Side-chain replacements in a minibinder against SigV

The target was the RNA polymerase sigma factor SigV from Erysipelotrichales, possibly just one domain of it. Its site was a mostly helical surface mixing nonpolar and charged side chains.

Target sequence: MKQRLHPKDLEVYLKANEKRLYRLAYSYMHSDADSKDMLQNAMIKAFTNLPRLKNSEYMDTWFYRILINTCLDQLRRMSRESIYPLEEDTMLQEQEDILLSEELHQLLFTLDPKTRTIILLRYFEDRKLEEISDILSLPLSTVKTRLYKGLKDMRIQMEEYEI

Starting minibinder, 77 residues: DEAIEEILDIALKNYKKVLKRFGSNPKVSVLEIIKSFVSEEGKLIEALEGGMSLEEAKKIAEEHYKNFVKYFGEKAQ

Folding the sequences together gives this model.
């Protein structure tokens, strides 16, 4: 029996997860304004495509894919249109334990976007590697390899700053 | 490598315990917790790749967990 999802179901999901979704967008954009734009754009796409979602059980994975792809598409567009220096046009609001320090953001930024996402989902959202594999549409072995390399790379960067 | 996978699972469980116990305390920096565990996991991966036994790596991970609990426990007070 197919269960239809209502726009309200998506609204409830978005409100319940607003902080972690913003944190994810910020990890790509490094700007409050751009992060909110990405989240807003992802929400528009999600409401437009909601009829395609067959089961509410998959809503979280489904929305994460939309948001991640929205951010990646924007980063590619910015790269093609000549890169402007990242502008901190708003003061970062430190929201308890969901926002990353600038130091950690810069370390994560040295990683390619998919490796960065793996680390964020594993450590900030406590996701199992299998869930991350589903969200990113990557084989589990690839997720593990990227995680191991990402952790080693971050450790090396931390040591270089302490020399 | 199965040894690396196992040690990272152990470290993740320890991270969850520390975060659950101290992460809501306003005197404890969640960022510092994360940096401590990321740094340790990177070191353990390199050590295992360099020939450290899994059993030695497990002992080190347990020692670090005890030290993190003590350190963050002092910060929580």
């Amino acid at each position: 029996m197919k269960q239809r999802l209502h726009p309200k179901d998506l609204e409830v999901y978005l409100k319940a997860n607003e902080k972690r979704l913003y944190r994810l967008a910020y990890s790509y954009m490094h700007s409050d304004a751009d992060s909110k734009d990405m989240l807003q754009n992802a929400m528009i796409k999600a409401f437009t495509n909601l009829p395609r979602l067959k089961n509410s059980e998959y809503m979280d994975t489904w929305f994460y894919r939309i948001l991640i792809n929205t951010c990646l598409d924007q980063l590619r567009r910015m790269s093609r249109e000549s890169i402007y220096p990242l502008e901190e046009d708003t003061m970062l609001q430190e929201q308890e334990d969901i926002l990353l320090s600038e130091e950690l953001h810069q370390l994560l930024f040295t990683l390619d976007p998919k490796t960065r996402t793996i680390i964020l989902l594993r450590y900030f959202e406590d996701r199992k590697l299998e869930e991350i594999s589903d969200i990113l549409s990557l084989p589990l072995s690839t997720v593990k390899t990227r995680l191991y390399k990402g952790l080693k790379d971050m450790r090396i960067q931390m040591e270089e700053y302490e020399i | 490598d199965e040894a690396i996978e196992e040690i990272l699972d152990i470290a993740l469980k320890n991270y969850k315990k520390v975060l659950k116990r101290f992460g809501s305390n306003p005197k404890v920096s969640v960022l510092e917790i994360i940096k401590s565990f990321v740094s340790e996991e990177g070191k353990l991966i390199e050590a295992l790749e360099g020939g450290m036994s899994l059993e030695e790596a497990k002992k080190i991970a347990e020692e670090h967990y005890k030290n993190f609990v003590k350190y963050f426990g002092e910060k929580a007070q």

The site's nonpolar and aromatic residues included Leu104, Tyr123, Phe124, Tyr148, Leu151 and Met154. Arg122, Lys144, Lys152 and Arg155 supplied positive charge, and Glu103 and Asp126 negative charge. The binder met them with its first two helices.

All structures and binding outcomes here were computed, not measured. Each variant was made from the running best, initially the starting design, and compared with it.

Variant 1. Leu12→Ala with Ile45→Glu scored far below the start. In helix 1, Leu12 had rested on target Arg122, while Ile45 in helix 2 had lain against target Tyr148, Leu151 and Lys152. Both replacements removed nonpolar surface, a plausible cost, but the variant could not be placed reliably on the target.

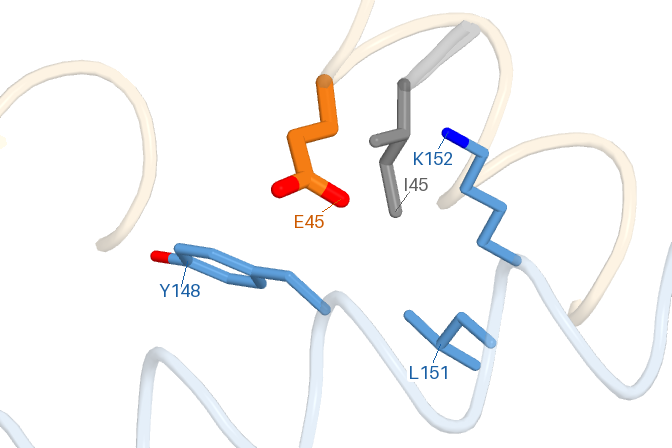
Binder Ile45→Glu, with the old side chain gray, the new one orange, and target Tyr148, Leu151 and Lys152 blue. Dashes in these pictures mark polar contacts in a single prediction; the description keeps to bonds found in a majority of the models.

Variant 2. Asp9→Gln, Gly23→His and Ile45→Asp came out far behind in the prediction, with an uncertain pose. Asp9 in helix 1 had only grazed target Arg122, and loop residue Gly23 had made no lasting contact. Suspicion therefore fell on position 45, where a short, charged aspartate would poorly replace isoleucine's packing.

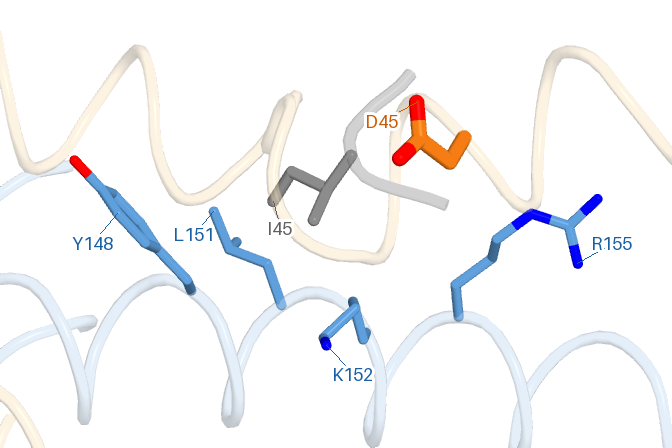
Binder Ile45→Asp, overlaid on the earlier pose, with target Tyr148, Leu151, Lys152 and Arg155.

Variant 3. Ile45→Arg alone underperformed badly in silico and gave no trustworthy complex. Arginine probably suited neither the nonpolar surface of target Tyr148 and Leu151 nor the like charge of target Lys152.

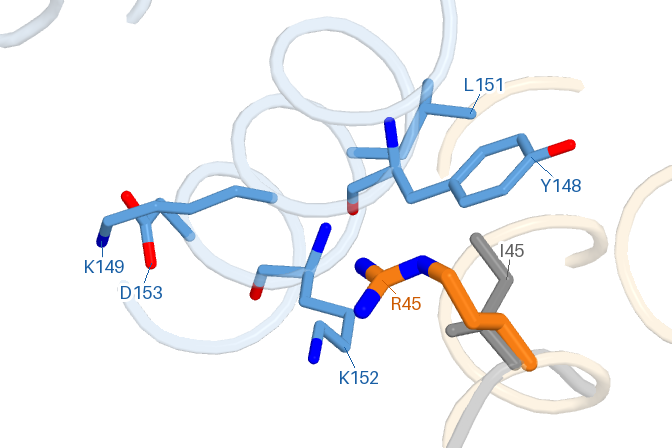
Binder Ile45→Arg, overlaid on the earlier pose, near target Tyr148, Leu151 and Lys152.

Variant 4. Lys35→Trp with Glu49→Tyr was far less likely to bind, by the model. These helix 2 positions had formed salt bridges, Lys35 with target Glu103 and Glu49 with target Lys152. Neutral rings cannot pair charges, which may explain the loss, although their own contacts remained unresolved.

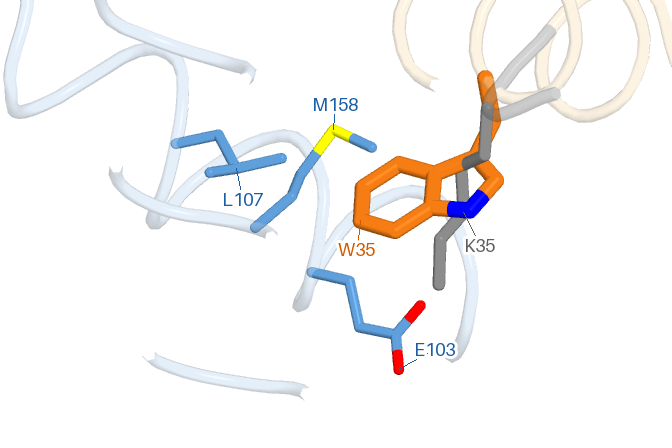
Binder Lys35→Trp with target Glu103, Leu107 and Met158.

Variant 5. Tyr15→Phe with Glu41→Ala scored below the start. Tyr15 in helix 1 had hydrogen-bonded to the backbone of target Tyr123, and Glu41 in helix 2 had bonded to the same residue while touching target Leu151. Removing both polar groups may have loosened this anchorage, and no dependable pose emerged.

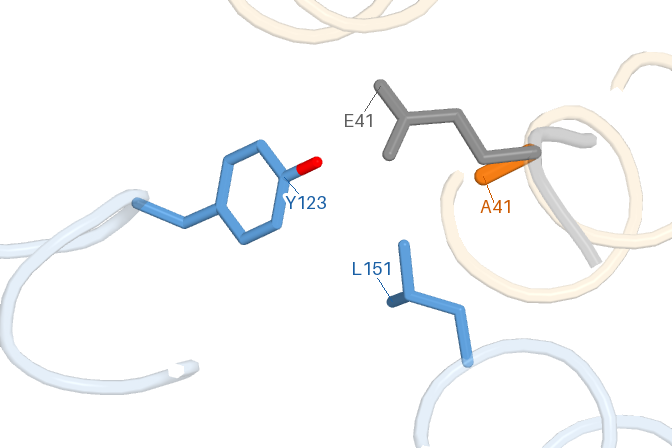
Binder Glu41→Ala beside target Tyr123 and Leu151.

Variant 6. Lys35→Gln with Glu49→Tyr was expected to be a much weaker binder, and its placement was uncertain. Glutamine is far smaller than tryptophan, so bulk at position 35 seemed an insufficient explanation for variant 4. Both variants gave up the charges facing target Glu103 and Lys152, and both carried binder Tyr49.

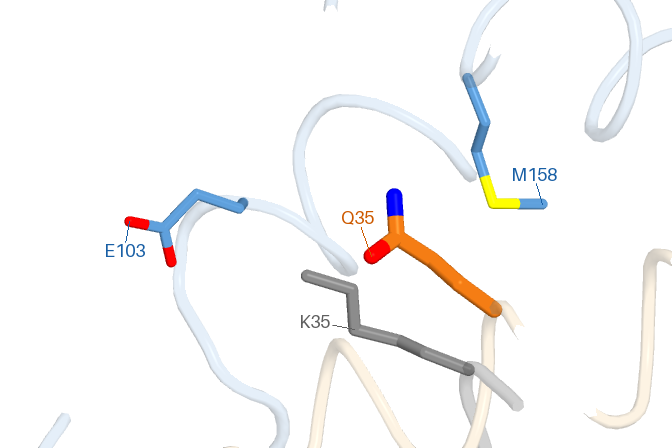
Binder Lys35→Gln beside target Glu103 and Met158.

Variant 7. Tyr15→Leu, Val38→Trp and Glu41→Trp fell far behind in the prediction, without a settled pose. Val38 in helix 2 had nestled against target Leu151 and Met154. Two large rings may have crowded this face, while the side chains that had hydrogen-bonded to target Tyr123 were also gone.

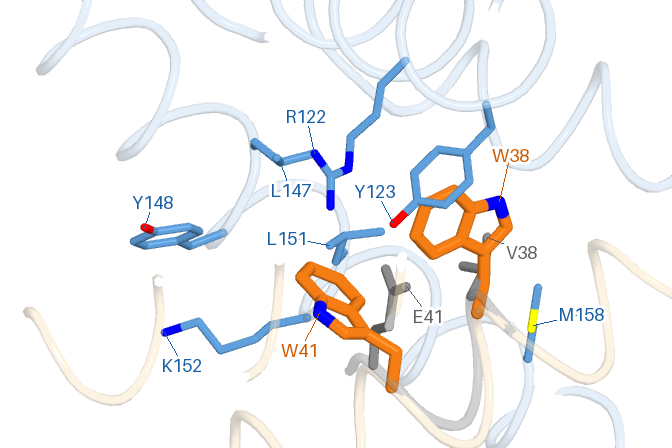
Binder Val38→Trp and Glu41→Trp, overlaid on the earlier pose, near target Tyr123, Tyr148, Leu151 and Met158.

Variant 8. Glu5→Trp with Tyr15→Thr scored far below the start. Glu5 in helix 1 had paired with target Lys144, a salt bridge tryptophan cannot make, and threonine was probably too short to reach target Tyr123. The model offered no reliable arrangement to check either idea.

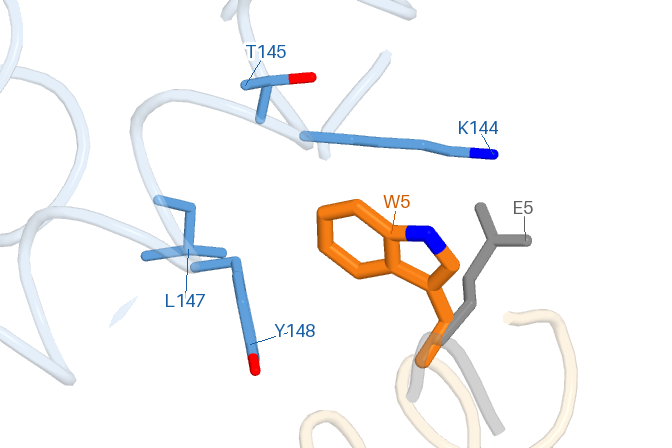
Binder Glu5→Trp with target Lys144, Thr145, Leu147 and Tyr148.

Variant 9. Ile45→Leu underperformed the start in silico, leaving the pose in doubt. Leucine matches isoleucine in size and nonpolar character but branches farther from the backbone. The fit against target Tyr148, Leu151 and Lys152 thus appeared to depend on shape too.

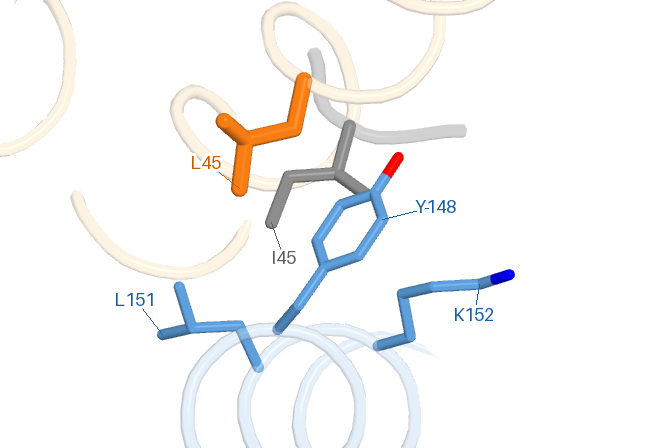
Binder Ile45→Leu with target Tyr148, Leu151 and Lys152.

Variant 10. Gly42→Ala came out ahead in the prediction and replaced the start as the running best. In helix 2, glycine had scarcely reached target Leu151, Lys152 and Arg155, whereas alanine packed against all three. Its methyl group probably filled a small gap, and alanine also favors a helix more than glycine does.

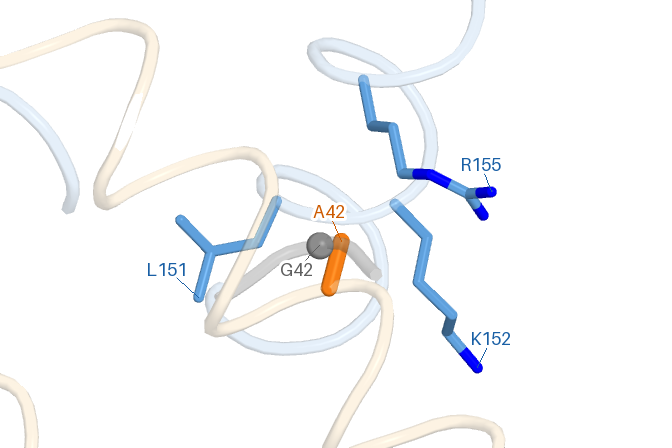
Binder Gly42→Ala with target Leu151, Lys152 and Arg155.

Variant 11. Ile45→Lys was much less likely to bind than the new running best, by the model, and could not be positioned with confidence. Isoleucine had been lying against target Tyr148 and Lys152. As in earlier variants, a charged side chain seemed ill suited to that packing role.

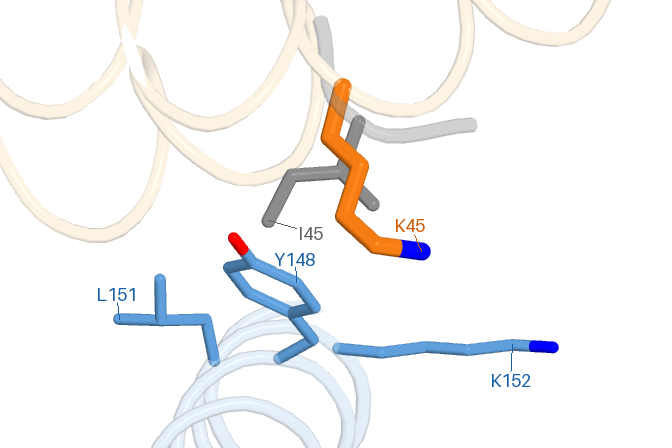
Binder Ile45→Lys with target Tyr148, Leu151 and Lys152.

Variant 12. Leu31→Gln scored about level with the running best and was not kept. This helix 2 residue traded packing against target Glu103 and Leu104 for contact with target Leu100 and Ser101, including a hydrogen bond to the serine. The new interactions may have offset those lost.

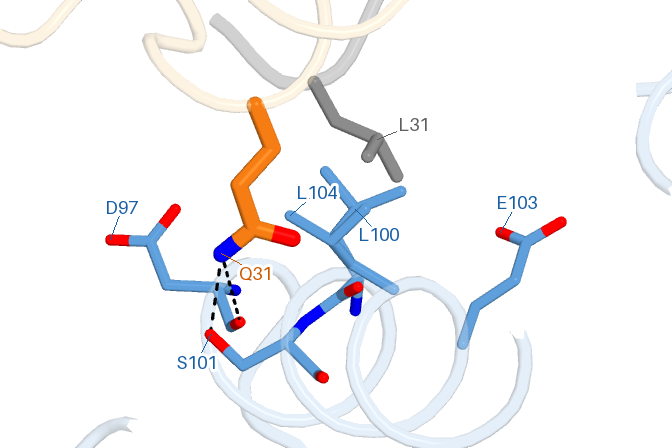
Binder Leu31→Gln near target Leu100, Ser101, Glu103 and Leu104.

Variant 13. Leu8→Glu with Asp9→Glu outperformed the running best in silico, and both were carried forward. In helix 1, Leu8 had touched target Tyr148 and hydrogen-bonded through its backbone to target Arg122. Glu8 formed a salt bridge with that arginine and lay against target Leu147 and Tyr148, while Glu9 just reached the arginine. Elsewhere, binder Glu41 gained packing on target Leu151, but binder Tyr15 lost its hydrogen bond and Glu5 its packing. Better charge matching plausibly helped, though neither replacement was tested alone.

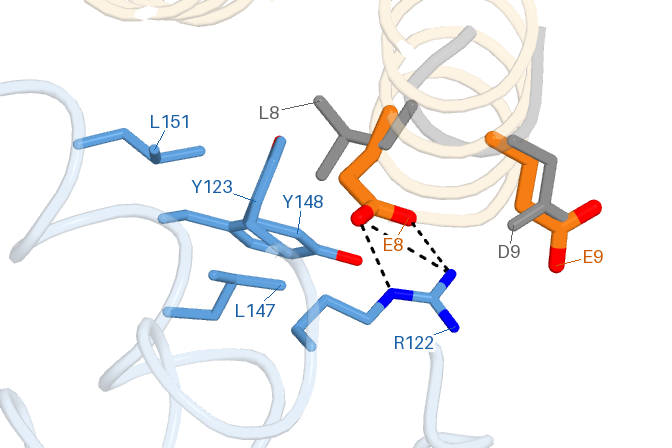
Binder Leu8→Glu and Asp9→Glu near target Arg122, Leu147 and Tyr148.

Variant 14. Glu5→Asp, Glu8→Leu and Phe68→Ala came out roughly even in the prediction, leaving the running best unchanged. Asp5 kept the salt bridge to target Lys144 and added packing there, while position 68 in helix 3 made no stable target contact either way. Leu8 gave up the bridge to target Arg122, but binder Tyr15 regained its hydrogen bond, so gains and losses may have cancelled.

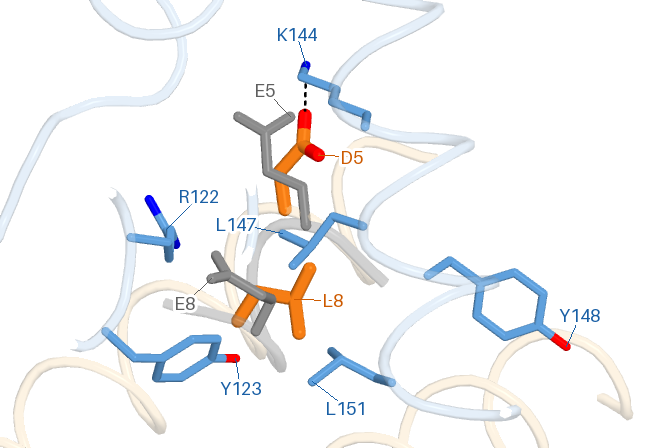
Binder Glu8→Leu and Glu5→Asp near target Arg122, Lys144, Leu147 and Tyr148.

Variant 15. Glu8→Met with Lys43→Gln scored far below the running best. Met8 exchanged the salt bridge to target Arg122 for a backbone hydrogen bond and lost packing on target Tyr148. Gln43 in helix 2 touched target Arg155 as lysine had, while binder Ile45 lost contact with target Lys152. Since variant 14 had tolerated losing the same bridge, the contacts did not clearly explain so large a drop.

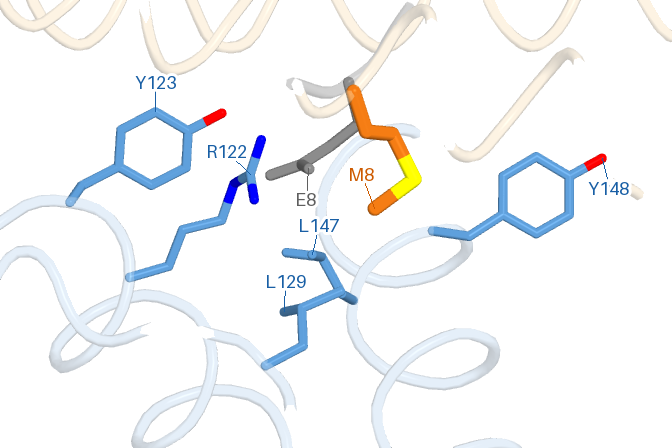
Binder Glu8→Met near target Arg122, Leu147 and Tyr148.

Variant 16. Ile34→Val, Ala42→Tyr and Lys43→Glu gave what was expected to be a far weaker binder, with no credible pose. Ile34 in helix 2 had touched target Ile98 and Phe124, and valine offered less reach. Tyrosine probably overfilled alanine's niche, outweighing any attraction between Glu43 and target Arg155, but the effects could not be separated.

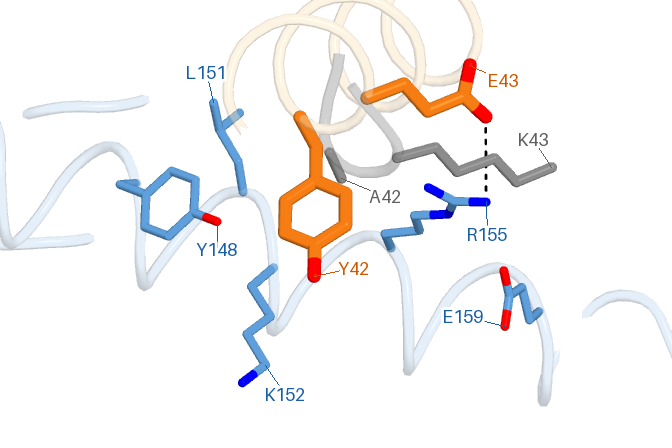
Binder Ala42→Tyr and Lys43→Glu, overlaid on the earlier pose, near target Leu151, Lys152 and Arg155.

Variant 17. Glu5→Asp alone scored about the same as the running best and was set aside. Aspartate retained the salt bridge to target Lys144, packed against it and hydrogen-bonded to target Tyr148. These extra contacts brought no evident predicted benefit.

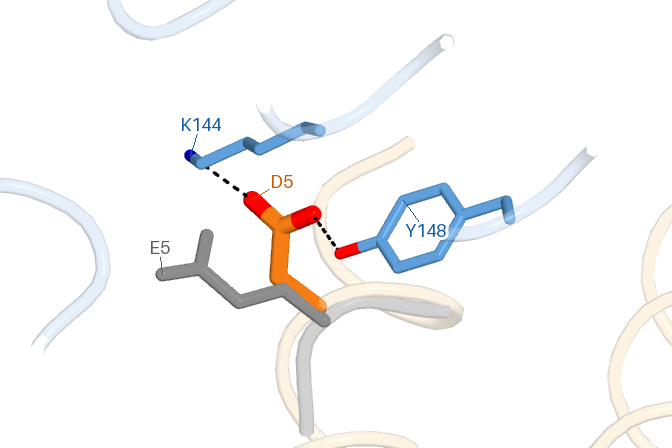
Binder Glu5→Asp beside target Lys144 and Tyr148.

Variant 18. Glu5→Asp, Ile34→Phe and Glu41→Ala came out ahead in the prediction and became the running best. Where Ile34 had touched target Ile98 and Phe124, the larger ring reached target Leu104, Ile119, Tyr123, Phe124 and Met154. Ala41 gave up a hydrogen bond to target Tyr123, while binder Tyr15 recovered its own. Asp5 repeated the contacts that had made little difference alone, so fuller nonpolar packing by Phe34 was a likely contributor, though its effect was not isolated.

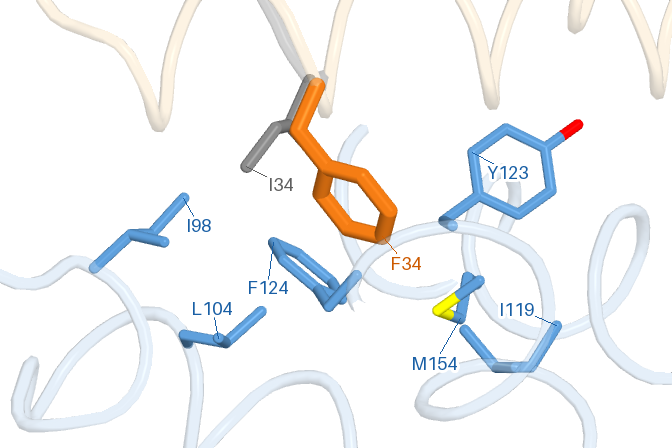
Binder Ile34→Phe among target Ile98, Leu104, Ile119, Tyr123, Phe124 and Met154.

Variant 19. Glu8→Leu with Glu46→Asp roughly tied the running best in silico and was not adopted. Leu8 lost the bridge to target Arg122 but rested on target Tyr148 and Leu151. In helix 2, Asp46 formed salt bridges with target Lys152 and Arg155, where glutamate had bridged only to the latter. Binder Phe37 and Ile45 gained packing as Leu12 and Tyr15 lost contacts, suggesting an even trade.

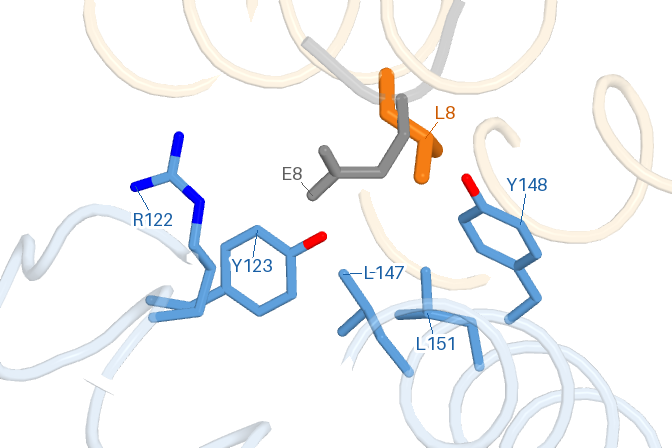
Binder Glu8→Leu near target Arg122, Tyr148 and Leu151.

The overall best was variant 18, which scored far above the start and carried Glu5→Asp, Leu8→Glu, Asp9→Glu, Ile34→Phe, Glu41→Ala and Gly42→Ala. In its confidently predicted interface, binder Glu8 and Glu9 both formed salt bridges with target Arg122.

Final sequence: DEAIDEIEEIALKNYKKVLKRFGSNPKVSVLEIFKSFVSEAAKLIEALEGGMSLEEAKKIAEEHYKNFVKYFGEKAQ

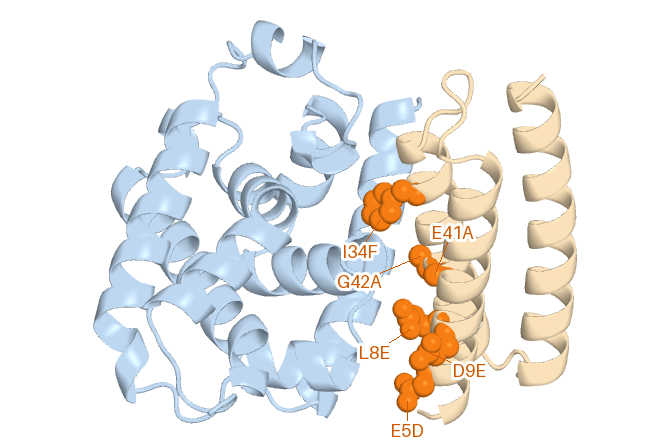
The whole final complex, with the target pale blue, the binder pale orange and side chains that differ from the start as orange spheres.

Against this target, the predictions favored a closely fitted nonpolar face on binder helix 2. The clearest preferences were isoleucine at 45, against target Tyr148 and Lys152, and alanine at 42, against target Leu151, Lys152 and Arg155. Combined replacements also supported phenylalanine at 34, in the nonpolar cluster around target Phe124, and a compact valine at 38.

Around that face, the favored design matched the target's charges: an acid at 5 for Lys144, glutamates at 8 and 9 for Arg122, lysine at 35 for Glu103 and glutamate at 49 for Lys152. It also kept binder Tyr15 against target Tyr123. Position 31 tolerated glutamine, and position 8 tolerated leucine alongside other changes. The predictions disfavored charge or even altered branching at 45, along with combinations that put large rings at 38, 41 or 42, replaced Tyr15, or removed the charges at both 35 and 49.